# Replacements in a minibinder against a bacterial protein

A phenylalanine, set on a helix among other hydrophobic side chains, is the landmark of this site. The target is a bacterial type I restriction enzyme R protein N-terminal domain-containing protein, and the binder is a helical miniprotein of 77 residues. Every structure and outcome here comes from computer prediction, with nothing measured in an experiment.

Target: MVDSCPGENFLEGINTPSTGETINEEVIRKKVFSLLLGEKGYRFEDIEEEVPFELTTEREIFQLKVSLIIRLNNRRLILIKCGTGSILARERAALALARLFSKCQIPITVVTNGVEATLLNTLTGETLDSGPDVIPDKTRLLSQLADLKFLPLPERRIKLEKQILAAFEGLGLHGECG

Starting binder: SRRRRRFRRRLRREVEGFEELAARMAGRPERLREVAELLIEVAADDAEAEEDGADVLREFSELLLEFVERIEREAAR

A model of the two together, with the target as the first chain:
Amino acid sequence: MVDSCPGENFLEGINTPSTGETINEEVIRKKVFSLLLGEKGYRFEDIEEEVPFELTTEREIFQLKVSLIIRLNNRRLILIKCGTGSILARERAALALARLFSKCQIPITVVTNGVEATLLNTLTGETLDSGPDVIPDKTRLLSQLADLKFLPLPERRIKLEKQILAAFEGLGLHGECG
Amino acid sequence: SRRRRRFRRRLRREVEGFEELAARMAGRPERLREVAELLIEVAADDAEAEEDGADVLREFSELLLEFVERIEREAAR
Repeated sequence: MVDSCPGENFLEGINTPSTGETINEEVIRKKVFSLLLGEKGYRFEDIEEEVPFELTTEREIFQLKVSLIIRLNNRRLILIKCGTGSILARERAALALARLFSKCQIPITVVTNGVEATLLNTLTGETLDSGPDVIPDKTRLLSQLADLKFLPLPERRIKLEKQILAAFEGLGLHGECG
Repeated sequence: SRRRRRFRRRLRREVEGFEELAARMAGRPERLREVAELLIEVAADDAEAEEDGADVLREFSELLLEFVERIEREAAR
């Protein structure tokens, strides 16, 4: 056997994700997608996957992707950000993304690592729930629909949330915001 | 009041998240300060609608800036 020690790196590259972040997101996203379909009552058409988002700041442009969005009655209700690492450290960026993603803020934000999750009120930033099983099933979400608010982000807040998101996402992807 | 307790709890969670972020930004204290200042600005806007929001905002700002100053001192050594 030739010890391909970069070849063990090659084998690690085959068996161990070299980037980590993108591959780990995909694994977690697929797990959550399966949970939504198999246990939470959502249908395939209720879920948008790998939704692109272009973040334009005064300094640069970022091409981001949202892991999952739950859409019912033609309204985007829940934005789900999948990834490894501290959920707590990732909550603020996910909140900014949900506030900026559409004309009206997506009312519920979820941050998950595939094992645990935090459920946030996007408008207020309050934590609604945390734990291994906090994503509402479809019946519960539909029952809440009349109470959800779809409000645009005030203009002065758009600039701030963009700057916050840029700072977090630039660091999370391979170091510095470019 | 109950609203003030929720506002304070939310901001304390933001401090905790910021501290977790800081572990990844130790080599970039100027970026950490930028984030802290942005978070404070958003919190200040929110505090205007809260009873006694100024006290909660001050506590939040102090925690973030003291943390940043510690990191900056460590980076300067």

Each mutant is compared with the reference, the best design so far, which at first is the starting binder. Replacements are always in the binder.

1. What do R13->N in helix 1 and E34->Q in helix 2 do? They are predicted to diminish binding sharply. R13 lies against target L88, forms a salt bridge with E91 and hydrogen-bonds to T118 and T127, while E34 only grazes target R59. The mutant cannot be placed reliably. Short, neutral asparagine probably cannot cover for arginine, though E34->Q may contribute.

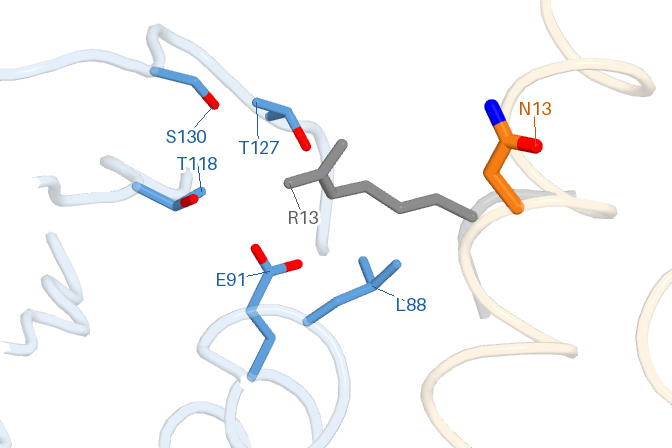
R13->N on the earlier design's pose near target L88, E91, T118 and T127, with the old side chain gray, the new one orange and target residues blue. The close-ups each come from a single predicted structure, whose polar contacts are dashed; a bond that most other predictions lack is treated as absent in the text.

2. How does R10->Y in helix 1 fare with D46->E in helix 2? The modelled interface deteriorates badly. R10 hydrogen-bonds to the backbone of target T124 and rests along G125 and E126, whereas Y10 finds no lasting partner. E46 keeps the salt bridge to target R157 and adds R92, but in a different pose. Losing the hold on the loop may outweigh that gain.

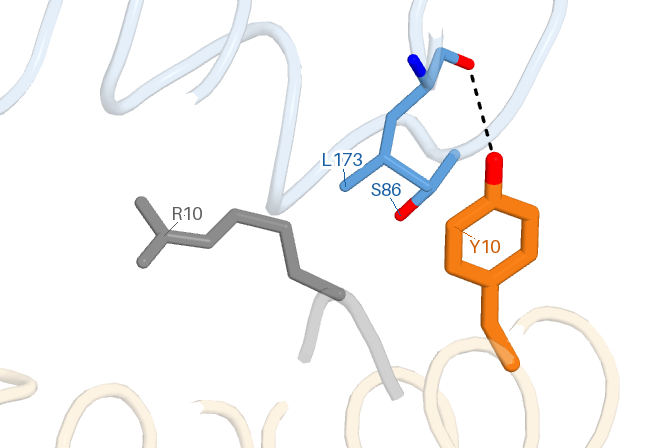
R10->Y near target S86 and L173, with the old binder laid onto the new pose.

3. What follows from L38->F and L39->F in helix 2? Affinity is expected to fall steeply. L38 sits against target Q163 and I164, and L39 against R92. With phenylalanines there, no dependable pose emerges. The rings are hydrophobic too, but one or both may be too bulky and rigid for the space.

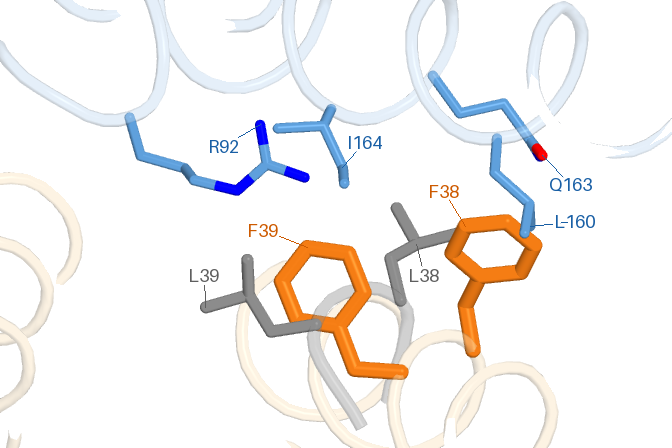
L38->F and L39->F on the earlier design's pose, with target R92, L160, Q163 and I164.

4. What about L21->I and R24->T, both in helix 1? The modelled interaction gets much weaker. L21 leans on target F168, R24 has no regular partner, and the mutant's placement is uncertain. Both new side chains branch near the backbone, which suits a helix less well and could disturb the fit against F168.

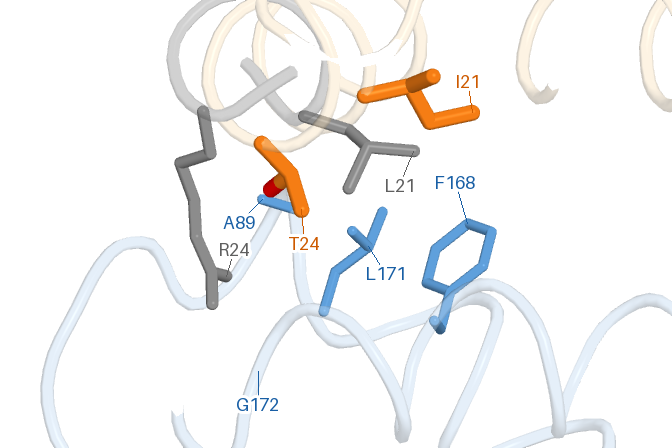
L21->I and R24->T on the earlier design's pose, near target A89, F168 and L171.

5. What happens with R13->I, alongside R31->M in helix 2? Predicted binding drops a long way. The binder adopts another pose, where I13 meets target E91, R92, L95, L120 and G125 without arginine's salt bridge or hydrogen bonds. Position 31 trades a glancing contact with target A167 for one with Q163. Together with mutant 1, this suggests that position 13 needs a long, charged hydrogen-bond donor, although neither mutant changes it alone.

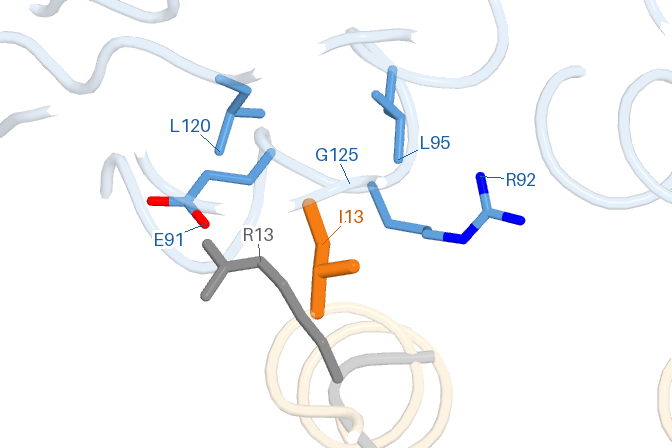
R13->I with target E91, R92, L95, L120 and G125, the old binder laid onto the new pose.

6. Where do R6->M in helix 1 and R31->K lead? They are expected to reduce affinity greatly. R6's salt bridge with target E126 gives way to M6 resting on T127, and K31 just brushes target L171. As the binder shifts, R10 leaves target T124 and G125 for E91, and R13 leaves L88. Binder L39 gains target I164 and F168, apparently too little to offset the displacement of helix 1.

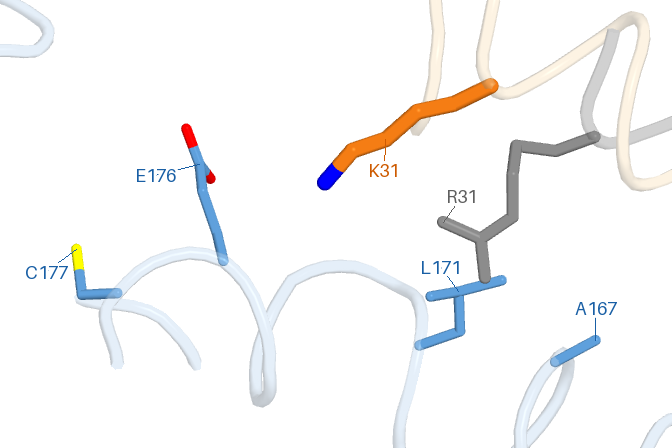
R31->K beside target A167, L171, E176 and C177.

7. How do R6->L and R24->K compare with the reference? The modelled interface is far poorer. Uncharged L6 cannot pair with target E126 and makes no consistent contact. K24 forms a salt bridge with target E21, but in another binding arrangement. As in mutant 6, removing the charge at position 6 may help unseat helix 1.

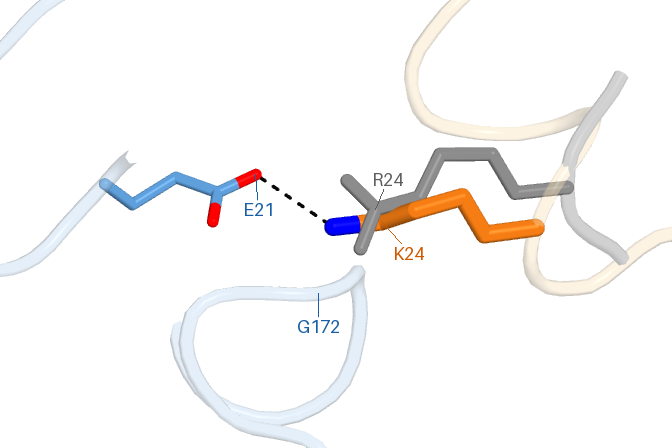
R24->K near target E21 and G172, with the old binder laid onto the new pose.

8. What comes of E20->M in helix 1 with V35->R in helix 2? Predicted binding is essentially unchanged, and the reference stays. M20 loses the hydrogen bond to target S86 but still touches A89. R35 retains valine's contact with target F168, adds A167 and hydrogen-bonds to its backbone, while binder L39 also reaches F168. Arginine's long stem can serve as a hydrophobic surface, and gains and losses may cancel.

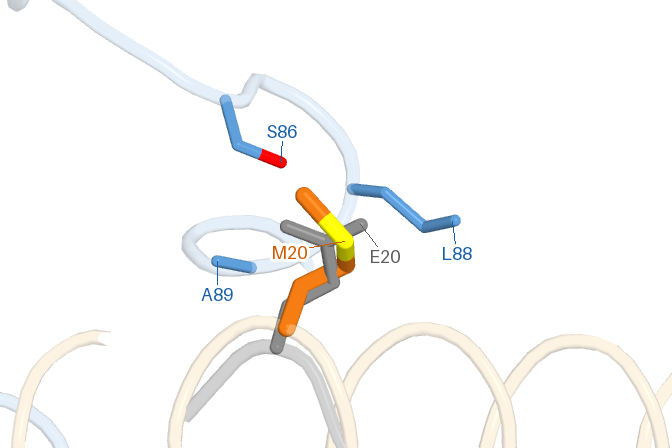
E20->M with target S86, L88 and A89.

9. What is the effect of L21->Y with D45->Q in helix 2? The modelled interaction weakens severely. Y21 leaves target F168 and only skims L171. Neutral Q45 lies against target L160, giving up D45's salt bridges to R156 and R157. In the shifted pose, binder E14 gains target S86 and L88, but R6 and R10 lose contacts with the T124 to E126 loop. Either the larger ring or the missing charge could be responsible.

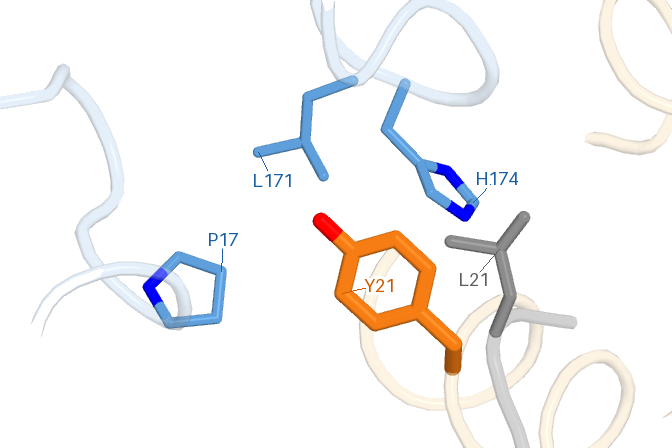
L21->Y near target P17, L171 and H174, with the old binder laid onto the new pose.

10. What if R28->K, in the loop between the helices, accompanies R31->D? This is predicted to diminish binding heavily. Neither residue at 28 engages the target consistently, and D31 makes only a faint contact with target L171. The binder slides, with E14 gaining target S86 and I87 as R6 and R10 lose loop contacts. The replaced residues' own contacts do not explain so large an effect.

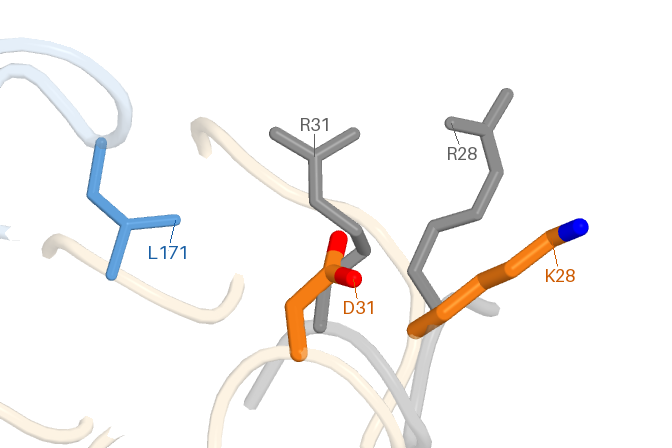
R31->D and R28->K near target L171, with the old binder laid onto the new pose.

11. And E20->Q with R28->Y? The modelled interface deteriorates greatly. The pose changes, Q20 loses target S86 and A89, and Y28, like R28, has no stable partner. Since mutant 8 tolerates losing both the charge and the hydrogen bond at position 20, that loss alone is an unconvincing explanation.

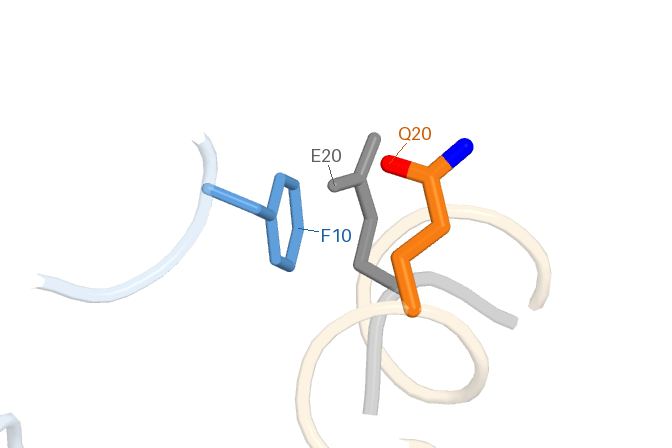
E20->Q near target F10, with the old binder laid onto the new pose.

12. What do M25->H in the loop and R31->Q bring? They are predicted to boost binding, and this mutant becomes the reference. H25 preserves methionine's contact with target L171, and Q31 settles against L171, where R31 only grazed A167. Binder V35 gains target A167, although the R6 salt bridge to E126 is lost. A snugger fit around L171 plausibly helps, but the credit cannot be divided between the replacements.

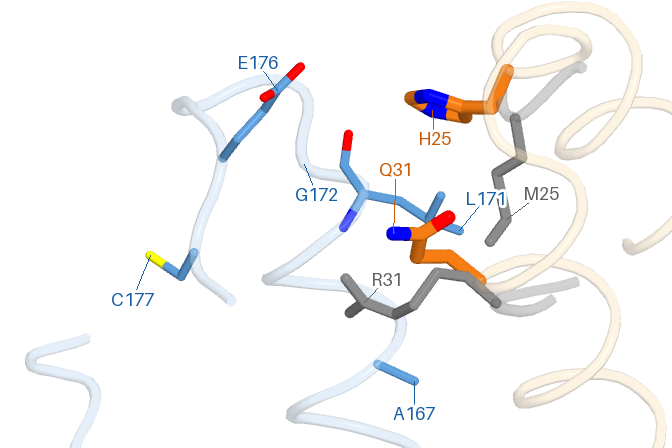
R31->Q and M25->H with target A167, L171 and G172.

13. With H25 and Q31 in place, what do E14->Q in helix 1 and R28->Q do? Expected affinity stays about level, so neither is kept. E14's salt bridge with target R92 fades to a light touch, while binder R10 gains one with target E126. Q28 rests on target L171, as R28 does in this reference, suggesting that this contact needs no charge.

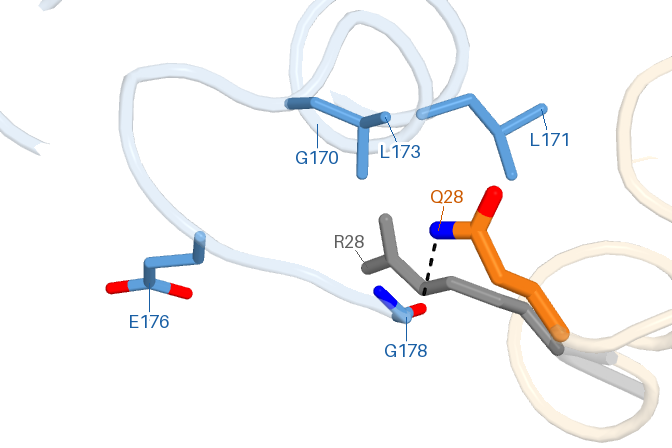
R28->Q with target G170, L171 and L173.

14. How does R28->Q behave with R2->E in helix 1? Again the modelled interaction is much the same, and the reference stands. Position 2 has no persistent target contact with either charge, which may be why the reversal is tolerated. Q28 stays against target L171, binder L32 joins it, and R6 regains its salt bridge with target E126.

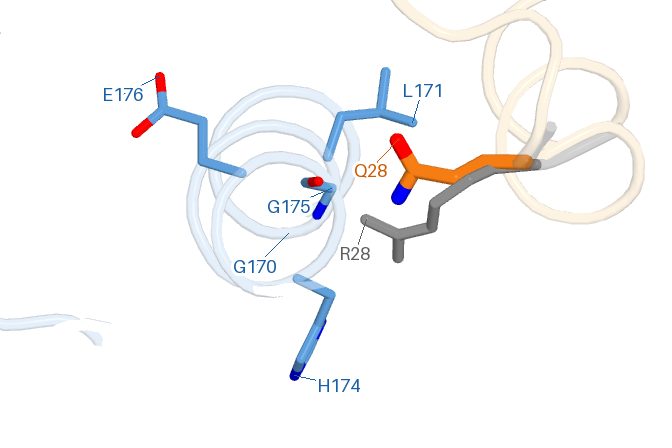
R28->Q with target G170, L171 and H174.

15. What results from E16->R in helix 1 and V42->S in helix 2? The modelled interface improves, and both pass into the new reference. Position 16 touches target L88 before and after. V42 lies against target L160, whereas S42 hydrogen-bonds to R92 and R157, so a small hydroxyl seems to suit these arginines. Binder R28 also gains a hydrogen bond to the backbone of target L171, while E14 loses its salt bridge with R92. Serine's new bonds are a likely benefit, but R16 may share in the effect.

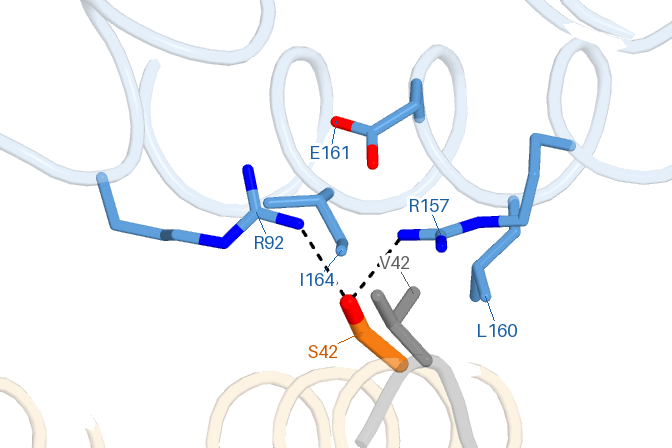
V42->S among target R92, R157, L160, E161 and I164.

16. What do R16->P and H25->I do to this design? They are expected to reduce affinity drastically. In the reference, R16 contacts target L88 and H25 contacts L171, but the mutant has no trustworthy pose. Proline lacks the backbone NH that a helix needs and probably distorts helix 1, leaving isoleucine's own effect unknown.

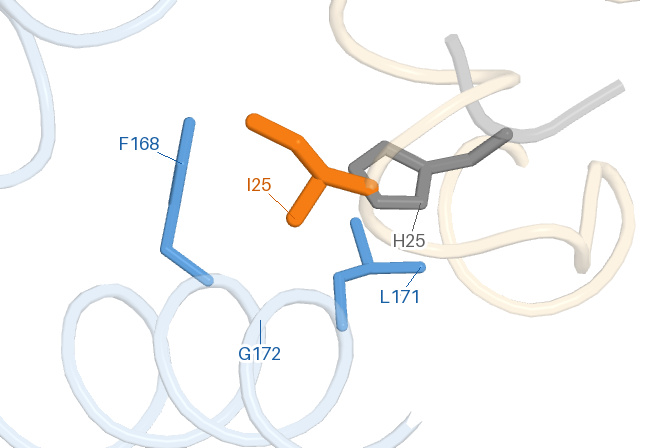
H25->I on the earlier design's pose, near target F168, L171 and G172.

17. What about R28->V with E41->W in helix 2? Predicted binding holds roughly steady, and neither replacement is adopted. R28 hydrogen-bonds to the backbone of target G170, L171 and H174, whereas V28 merely skims L171. W41 lies against target L160 as E41 does, and binder L32 gains L171. Added hydrophobic contact may compensate, or the loop's hydrogen bonds may count for little.

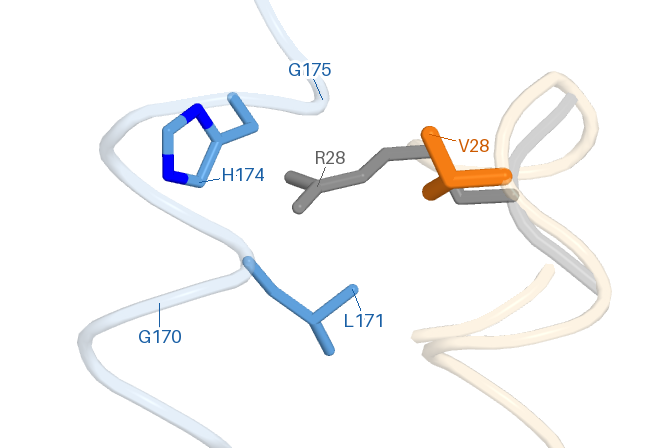
R28->V with target G170, L171, H174 and G175.

The best design overall is mutant 15, carrying E16->R, M25->H, R31->Q and V42->S. It is predicted to bind better than the starting binder, and its interface is modelled with confidence.

Final binder: SRRRRRFRRRLRREVRGFEELAARHAGRPEQLREVAELLIESAADDAEAEEDGADVLREFSELLLEFVERIEREAAR

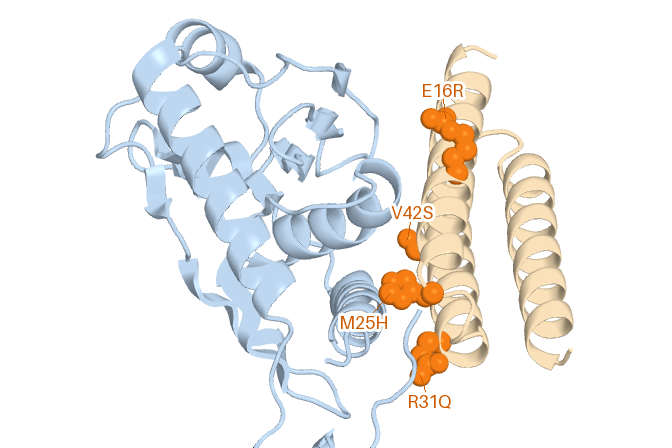
The final complex, with the target pale blue, the binder pale orange and side chains that differ from the start as orange spheres.

What does this target want from a binder? Replacements come in pairs, so single-position preferences are inferences. On helix 1, the predictions favor long, positive side chains: R13 for target E91, T118 and T127, R10 for the T124 loop and, less certainly, R6 for E126. They favor medium-sized hydrophobic residues at binder L21, L38 and L39, facing target F168, I164 and the stem of R92, with H25 and Q31 against target L171. Near target R92, R156 and R157, they favor hydrogen-bond acceptors and negative charge, supplied by binder S42, D45 and D46.

Binder positions 2, 28, 35 and 41 appear more forgiving. The predictions argue against proline in helix 1, aromatic rings at 21 or at 38 and 39 together, and removing the charge at 10, 13 or 45.